User: The target is an ASCH domain-containing protein from Alphaproteobacteria.

Target sequence: MKSGKKDIELRLYDDKRKLIQIGDMIEFANFSDSRNTFCAEVVALHRAADFASLCQKIDCRRAGMESPEELIKVLAEFYPAERQKEFGVVGIEVKREE

Starting nanobody, numbered sequentially along the chain: QVQLVESGGGLVQAGGSLRLSCGASGTVSLISATGWYRQASGKQRELVASIFRSGGLLYADSVKGRFTISRDNAKNTVYLQMNSLKPEDTAVYYCKAVILTDDFMANYWGQGTQVTVSS

Here is the predicted structure of the unmutated complex.
């Protein structure tokens, strides 16, 4: 069975992400067609010191990847460990608007 | 915006070898990782191997020492060399590409190629 739908977005908890609050509507780009977007409501913010710690708290398949080991490594190459330590990380749980 | 095409599957006797290929097209410069997953009938899809943009490698414990993932950047192709095949390696093998930007993370999947290992 394929994994369920992605409903958690993973980011550094940098200054722009610290402005996000539960109830906010966020517009996301659909990468398969950059002209398509969808909106989603923020329903929870899952904070941790780094993505490895975050994956101990949430099911990584909700972020769209079957393997937490693969996810942590991909994220570490994009967001180096020193940046994770500086800002912390956040899993932004969303409910998609149809 | 990434299309993946797998090839190289088939029927092989236990102890044999196969080489899977995954050709990528589209926005291939954005790919952060390319890897292989497999799904046996009635089971969840599981990671087999991944190769990262850095050149880093990741293997499932069940395939270490038997399978080797590699990449030819000039051809935008990732390979999985599967040696010492066992009946439990029977599955549909899927190529996956991961694209990660500051705005999103997305997975792109091929349609899969069947590998059948007979005893």
């Amino acid at each position: 069975m394929k994994s369920g739908k992605k409903d958690i977005e993973l980011r550094l908890y940098d200054d722009k992400r610290k402005l996000i609050q539960i109830g906010d509507m966020i517009e996301f780009a659909n990468f398969s067609d950059s002209r398509n977007t969808f909106c989603a409501e923020v329903v929870a913010l899952h904070r941790a010191a780094d993505f490895a710690s975050l994956c101990q708290k949430i099911d990584c398949r909700r972020a769209g990847m079957e393997s937490p080991e693969e996810l942590i490594k991909v994220l570490a190459e994009f967001y180096p460990a020193e940046r994770q330590k500086e800002f912390g990380v956040v899993g932004i749980e969303v409910k998609r608007e149809e | 915006q990434v299309q993946l095409v797998e090839s190289g599957g088939g029927l092989v006797q236990a102890g044999g070898s196969l080489r899977l290929s995954c050709g990528a097209s589209g926005t291939v410069s954005l790919i952060s990782a390319t890897g292989w997953y497999r799904q046996a009938s009635g089971k969840q899809r599981e990671l087999v191997a991944s190769i990262f943009r850095s050149g880093g490698l990741l293997y499932a414990d069940s395939v270490k020492g038997r399978f080797t993932i590699s990449r030819d950047n000039a051809k935008n192709t990732v390979y999985l060399q599967m040696n010492s095949l066992k009946p439990e390696d029977t599955a549909v093998y899927y190529c996956k590409a991961v694209i990660l930007t500051d705005d999103f993370m997305a997975n792109y999947w091929g349609q899969g190629t069947q590998v059948t290992v007979s005893s």

All structures and binding effects are predictions from modelled interfaces, not measurements.

Does p.Phe52Tyr + p.Asp102Glu in the binder strengthen or weaken the complex?

Expert: It is predicted to weaken it greatly. Phe52 originally rests against target Glu70, Lys73, Val74 and Glu77, while Asp102 forms a salt bridge with target Arg17. The variant cannot be placed reliably, so contacts cannot show which mutation is responsible. The starting design remains the baseline.

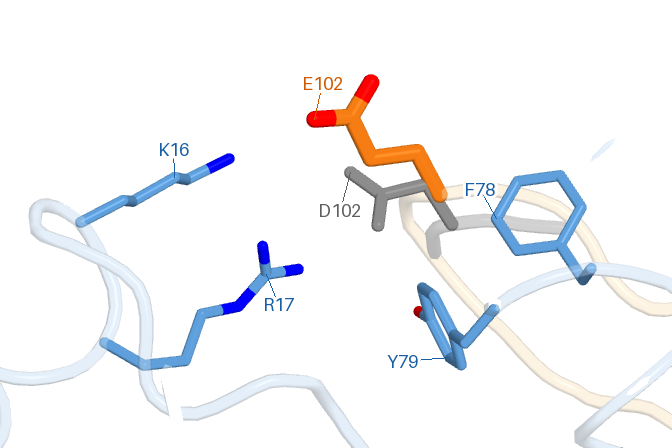
Close-up of p.Asp102Glu (old side chain gray, new orange) with target Arg17, Phe78 and Tyr79 in blue. These views use one predicted model apiece and draw its polar contacts as dashes; the text counts only contacts that most of the models share.

User: How does p.Gly56Ser + p.Asp102Glu look for binding?

Expert: Promising: predicted binding improves, making this the baseline. Ser56 grazes target Lys73 and Glu77, where glycine had no steady contact. Glu102 keeps a backbone hydrogen bond to target Arg11 but loses aspartate's contacts with Arg17, Phe78 and Tyr79. These changes hardly explain the gain, though the result casts suspicion on Tyr52 in the previous trial.

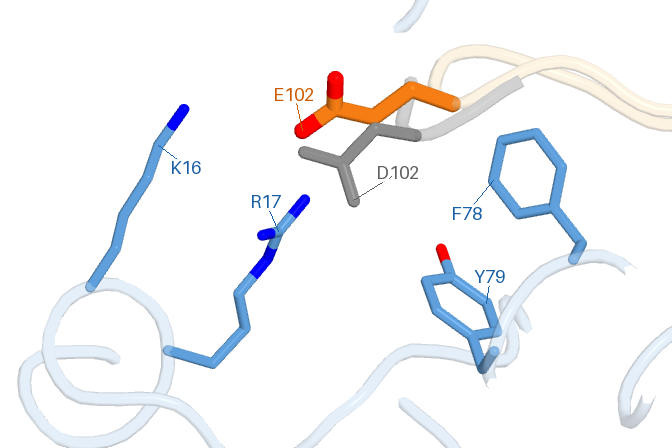
Close-up of p.Asp102Glu with target Lys16, Arg17, Phe78 and Tyr79.

User: Does the p.Thr34Met + p.Glu102Asp variant retain less affinity than the baseline?

Expert: No, predicted affinity is about the same, and the baseline stands. Neither residue at binder position 34 steadily contacts the target. Asp102 regains the salt bridge to target Arg17 and contacts with Phe78 and Tyr79 without a net benefit, suggesting that either acidic residue serves.

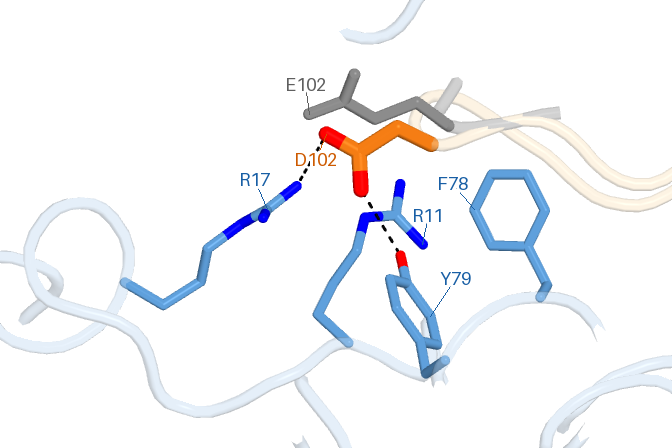
Close-up of p.Glu102Asp with target Arg11, Arg17, Phe78 and Tyr79.

User: Does p.Val98Leu + p.Phe104His strengthen or weaken the complex?

Expert: It does neither appreciably in the prediction, so the baseline stays. The longer Leu98 reaches target Val74 as well as Met65, while His104 keeps target Phe31 but loses Ala29. Binder Ser54 also loses its backbone hydrogen bond to target Glu77, so small gains and losses may cancel.

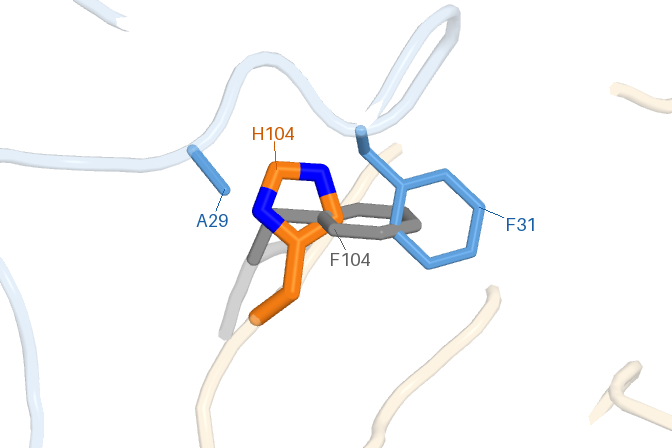
Close-up of p.Phe104His with target Ala29 and Phe31.

User: How does p.Asp103Glu + p.Met105Leu look for binding?

Expert: Favorable: modelled binding improves, and both mutations join the baseline. Glu103 makes a backbone hydrogen bond to target Arg11, which Asp103 only brushed. Leu105 keeps target Met65, trades Leu71 for Gly64 and gains a backbone hydrogen bond to Lys6. The starting design had both bonds, so the new side chains may help reseat the CDR3 loop.

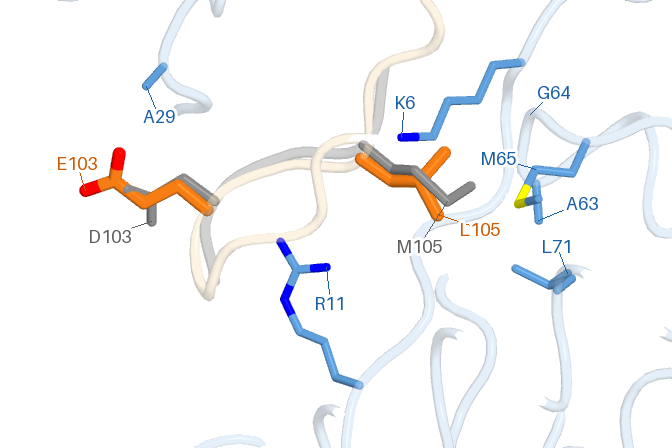
Close-up of p.Asp103Glu + p.Met105Leu with target Lys6, Arg11, Gly64, Met65 and Leu71.

User: Does p.Phe52Tyr + p.Phe104Asp leave less affinity than the baseline has?

Expert: Yes, far less is predicted, and the pair is dropped. No dependable pose emerges. Tyrosine adds a hydroxyl to the ring lying against target Val74, and aspartate replaces a ring touching target Phe31 with a charge. Either could hurt, though Tyr52 again accompanies a large loss.

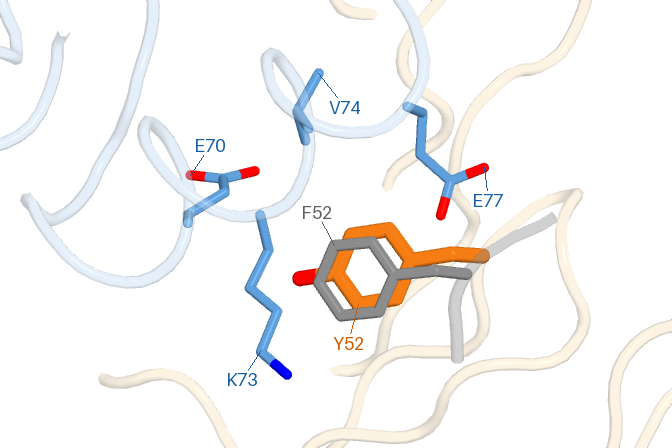
Close-up of p.Phe52Tyr with target Glu70, Lys73, Val74 and Glu77.

User: Does p.Lys96Met + p.Asn107Val strengthen or weaken the complex?

Expert: It strengthens the modelled complex and becomes the baseline. Lys96's salt bridge to target Glu70 and Asn107's hydrogen bond to the target Gly64 backbone give way to glancing contacts, while binder Tyr37 gains packing against target Ser67. Perhaps those polar bonds did not repay the cost of shedding water, but neither mutation is tested alone.

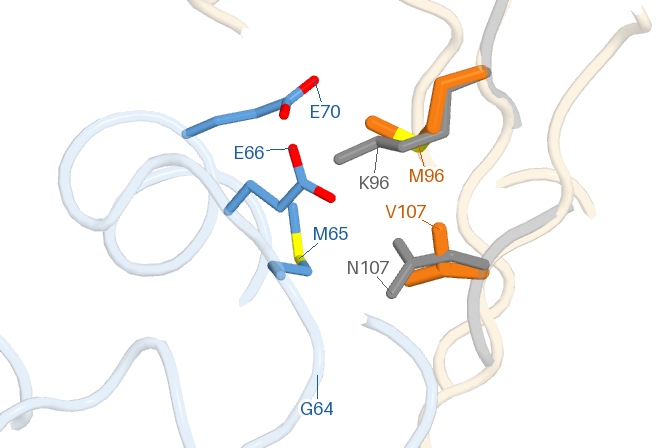
Close-up of p.Lys96Met + p.Asn107Val with target Gly64, Met65, Glu66 and Glu70.

User: How does p.Ser56Asn + p.Leu58Val look for binding?

Expert: Poor; predicted binding deteriorates sharply, so the baseline holds. Ser56 only skims the target, whereas Leu58 lies against target Glu69 and Glu70. The shorter valine may not reach that helix, but without a trustworthy pose this is conjecture.

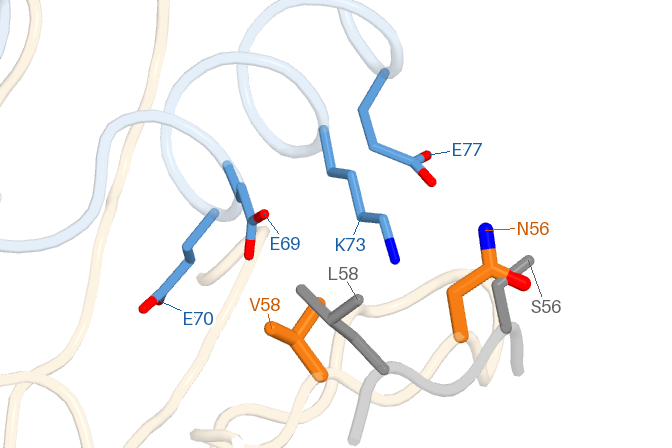
Close-up of p.Ser56Asn + p.Leu58Val with target Glu69, Glu70, Lys73 and Glu77.

User: Does the p.Phe52Lys + p.Phe104Asn variant retain less affinity than the baseline?

Expert: Yes, it is expected to retain far less and is set aside. Its binding position is uncertain. Both mutations remove rings, one from target Val74 and one from target Phe31, and Lys52 could also be repelled by target Lys73.

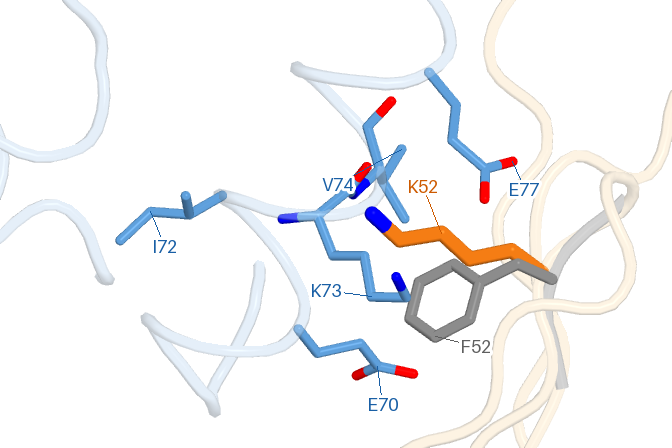
Close-up of p.Phe52Lys, laid onto the baseline pose, with target Glu70, Lys73, Val74 and Glu77.

User: Does p.Phe52Met + p.Phe104Met strengthen or weaken the complex?

Expert: Neither: computed binding is about level, and the baseline is unchanged. Met52 keeps target Lys73, Val74 and Glu77 but loses Glu70. Met104 spreads from target Phe31 to Ala29 and Asn30. Flexible, nonpolar methionine apparently can stand in for both rings.

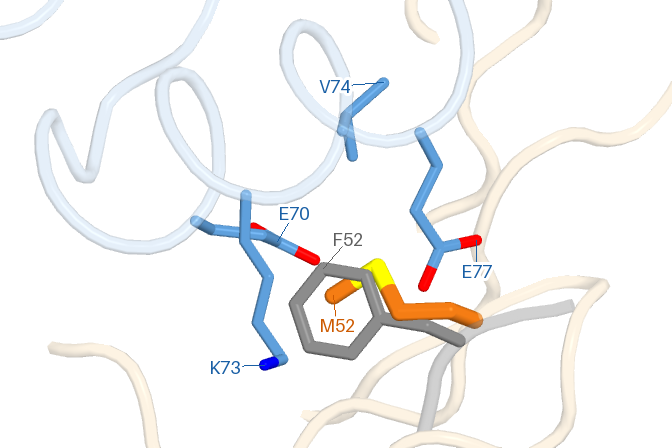
Close-up of p.Phe52Met with target Glu70, Lys73, Val74 and Glu77.

User: How does p.Ser54Gly + p.Val98Ile look for binding?

Expert: Poor; predicted binding falls steeply, and neither mutation is kept. Gly54 preserves the backbone hydrogen bond to target Glu77 but loses the one from serine's hydroxyl. Ile98 keeps target Met65 and also meets Glu70. The missing bond, crowding at that glutamate, or both could be responsible.

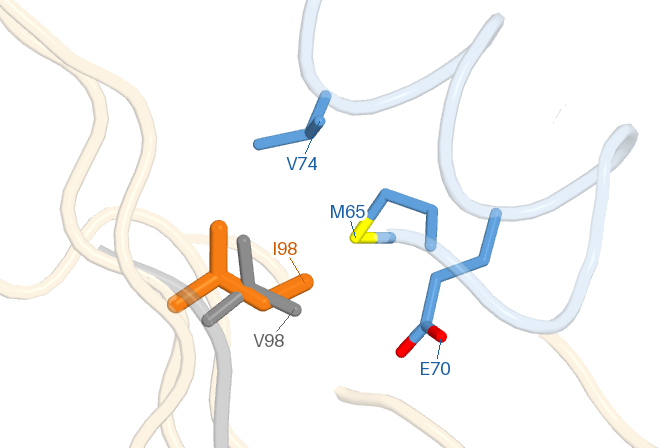
Close-up of p.Val98Ile with target Met65, Glu70 and Val74.

User: Does p.Arg53Lys + p.Leu58Glu leave less affinity than the baseline has?

Expert: Yes, much less in the prediction, so it is discarded. Lys53, like arginine, only grazes target Glu77. Glu58 gives up leucine's contacts with target Glu69 and Glu70 and lies against Lys73 instead, plausibly because like charges repel.

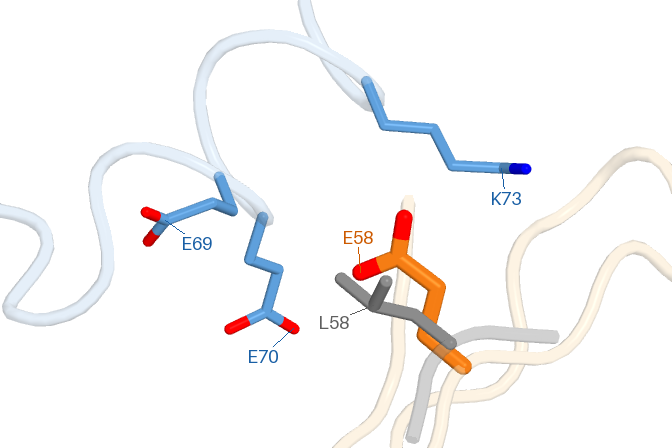
Close-up of p.Leu58Glu with target Glu69, Glu70 and Lys73.

User: Does p.Leu100Pro + p.Val107Thr strengthen or weaken the complex?

Expert: It greatly weakens the modelled complex, and the baseline stays. Leu100 covers a hydrophobic patch of target Val74, Leu75 and Phe78; proline misses Leu75 and constrains the backbone. Thr107, like valine, just brushes target Gly64 and Met65, making proline the likelier cause.

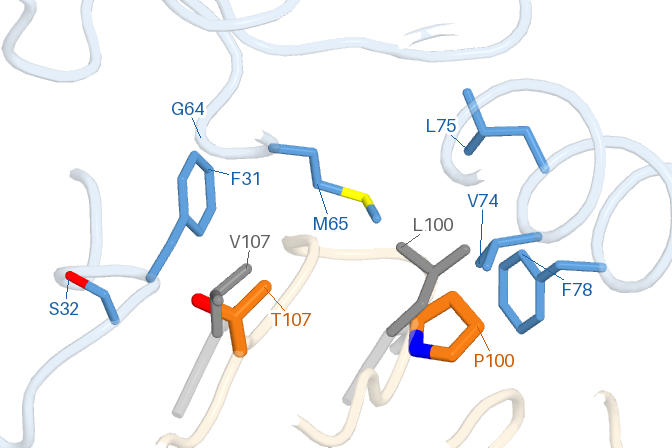
Close-up of p.Leu100Pro + p.Val107Thr with target Gly64, Met65, Val74, Leu75 and Phe78.

User: How does p.Phe52Trp + p.Val107Asp look for binding?

Expert: Unfavorable; computed binding is far worse, and the pair is dropped. There is no reliable structure to inspect. Tryptophan may be too bulky for Phe52's place on the target helix, and Asp107 would put a charge beside target Gly64 and Met65.

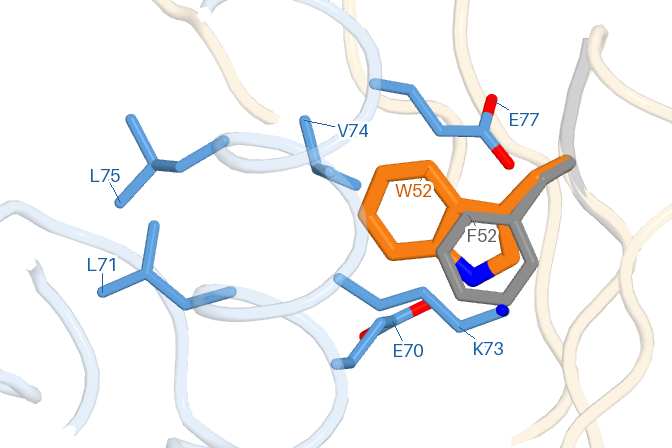
Close-up of p.Phe52Trp, laid onto the baseline pose, with target Glu70, Lys73, Val74 and Glu77.

User: Does the p.Met96Tyr + p.Glu102Trp variant retain less affinity than the baseline?

Expert: Yes, predicted affinity is far lower, so the baseline stands. Met96 lightly touches target Glu70, and Glu102 now rests on target Phe78. Large rings might crowd either site, but the variant's placement is too uncertain to tell.

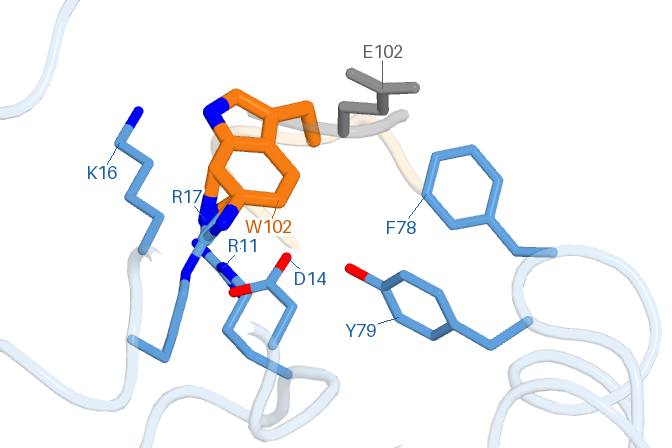
Close-up of p.Glu102Trp with target Arg11, Arg17, Phe78 and Tyr79.

User: Does p.Glu102Ile + p.Phe104Met strengthen or weaken the complex?

Expert: It is predicted to weaken it severely and is not kept. No convincing pose emerges. Met104 preserved the contact with target Phe31 when paired with Met52, so suspicion falls on Ile102, which removes a negative charge near target Arg11 and Arg17.

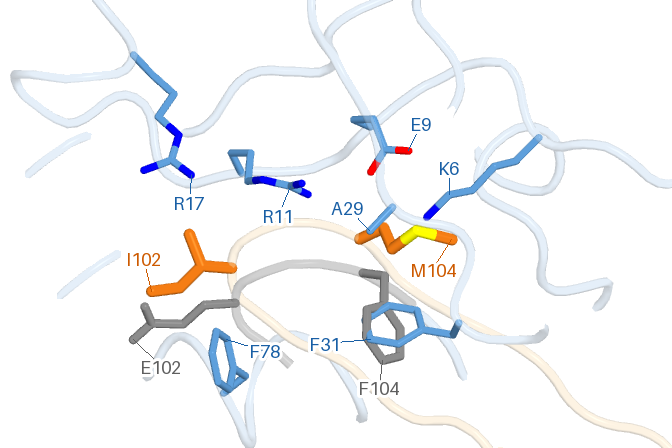
Close-up of p.Glu102Ile + p.Phe104Met with target Arg11, Arg17, Phe31 and Phe78.

User: How does p.Phe52Leu + p.Leu58Gln look for binding?

Expert: Poor; modelled binding deteriorates greatly, leaving the baseline in place. Leu52 loses target Glu70, but so did the tolerated Met52. Polar Gln58 trades target Glu69 for Lys73, and binder Arg45 loses its salt bridge to target Glu66. These changes may matter more, though the trial cannot separate them.

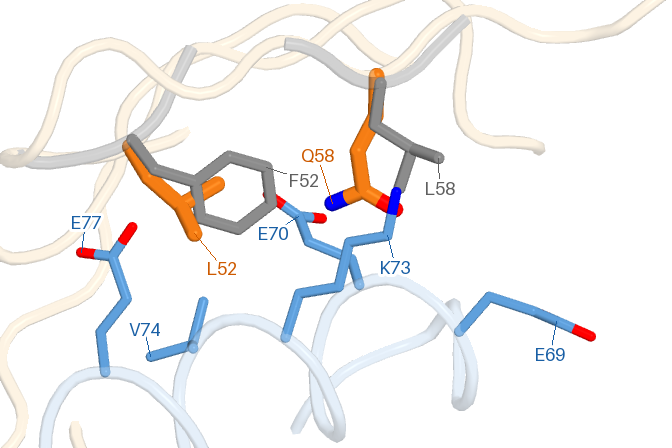
Close-up of p.Phe52Leu + p.Leu58Gln with target Glu69, Glu70, Lys73, Val74 and Glu77.

User: Does p.Thr101Phe + p.Glu102Phe leave less affinity than the baseline has?

Expert: Yes, far less is expected, and neither mutation is kept. Thr101 grazed target Phe78, whereas Phe101 lies against target Phe31. Phe102 only skims target Phe78 and Tyr79, giving up glutamate's packing and charge. New contacts, including a salt bridge from binder Glu103 to target Arg17, apparently do not compensate.

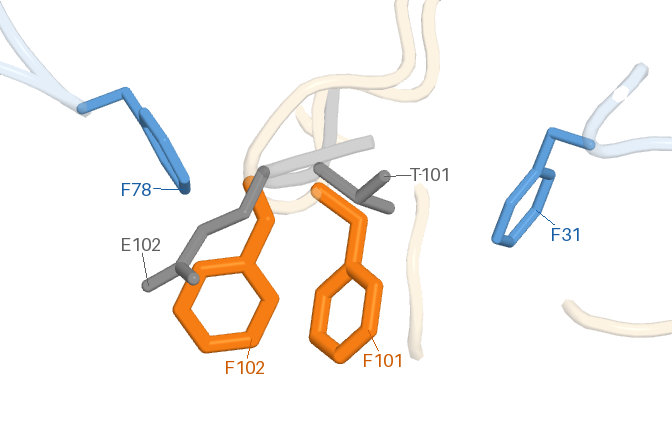
Close-up of p.Thr101Phe + p.Glu102Phe with target Phe31 and Phe78.

User: Which design is best overall, and what does this target want from a binder?

Expert: The best carries p.Gly56Ser + p.Lys96Met + p.Asp102Glu + p.Asp103Glu + p.Met105Leu + p.Asn107Val. It has a confidently modelled interface and far better predicted binding than the start.

Its sequence: QVQLVESGGGLVQAGGSLRLSCGASGTVSLISATGWYRQASGKQRELVASIFRSGSLLYADSVKGRFTISRDNAKNTVYLQMNSLKPEDTAVYYCMAVILTEEFLAVYWGQGTQVTVSS

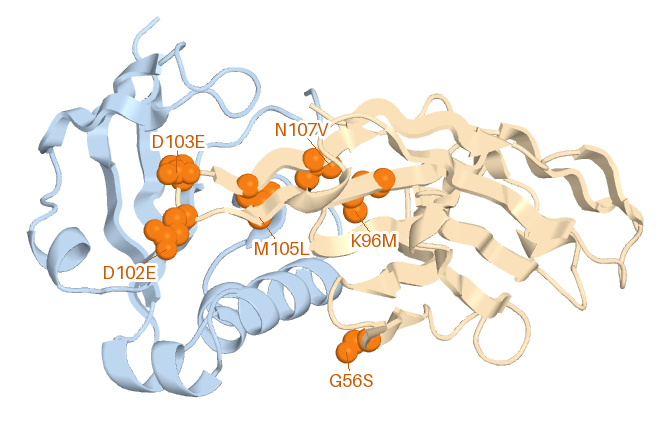
The whole final complex, with the target pale blue, the binder pale orange and mutated side chains as orange spheres.

The predictions favor nonpolar binder side chains along target Met65 to Phe78: Phe52, Leu58, Val98, Leu100 and Leu105. Binder Phe104 covers target Phe31, and methionines at 52 and 104 are tolerated together. Around this packing, binder Tyr37 and Ser50 hydrogen-bond to target Glu70, Ser54 to target Glu77, and the backbone at 103 and 105 to target Arg11 and Lys6, while binder Arg45 pairs with target Glu66.

In the binder, they also favor an acidic residue at 102 and the nonpolar pair Met96 and Val107. They argue against bulky hydrophobic residues at 102, shorter or polar replacements at 58, proline at 100, glycine at 54, and tyrosine, tryptophan, lysine or possibly leucine at 52. Because every trial pairs mutations, each single-position preference remains an inference.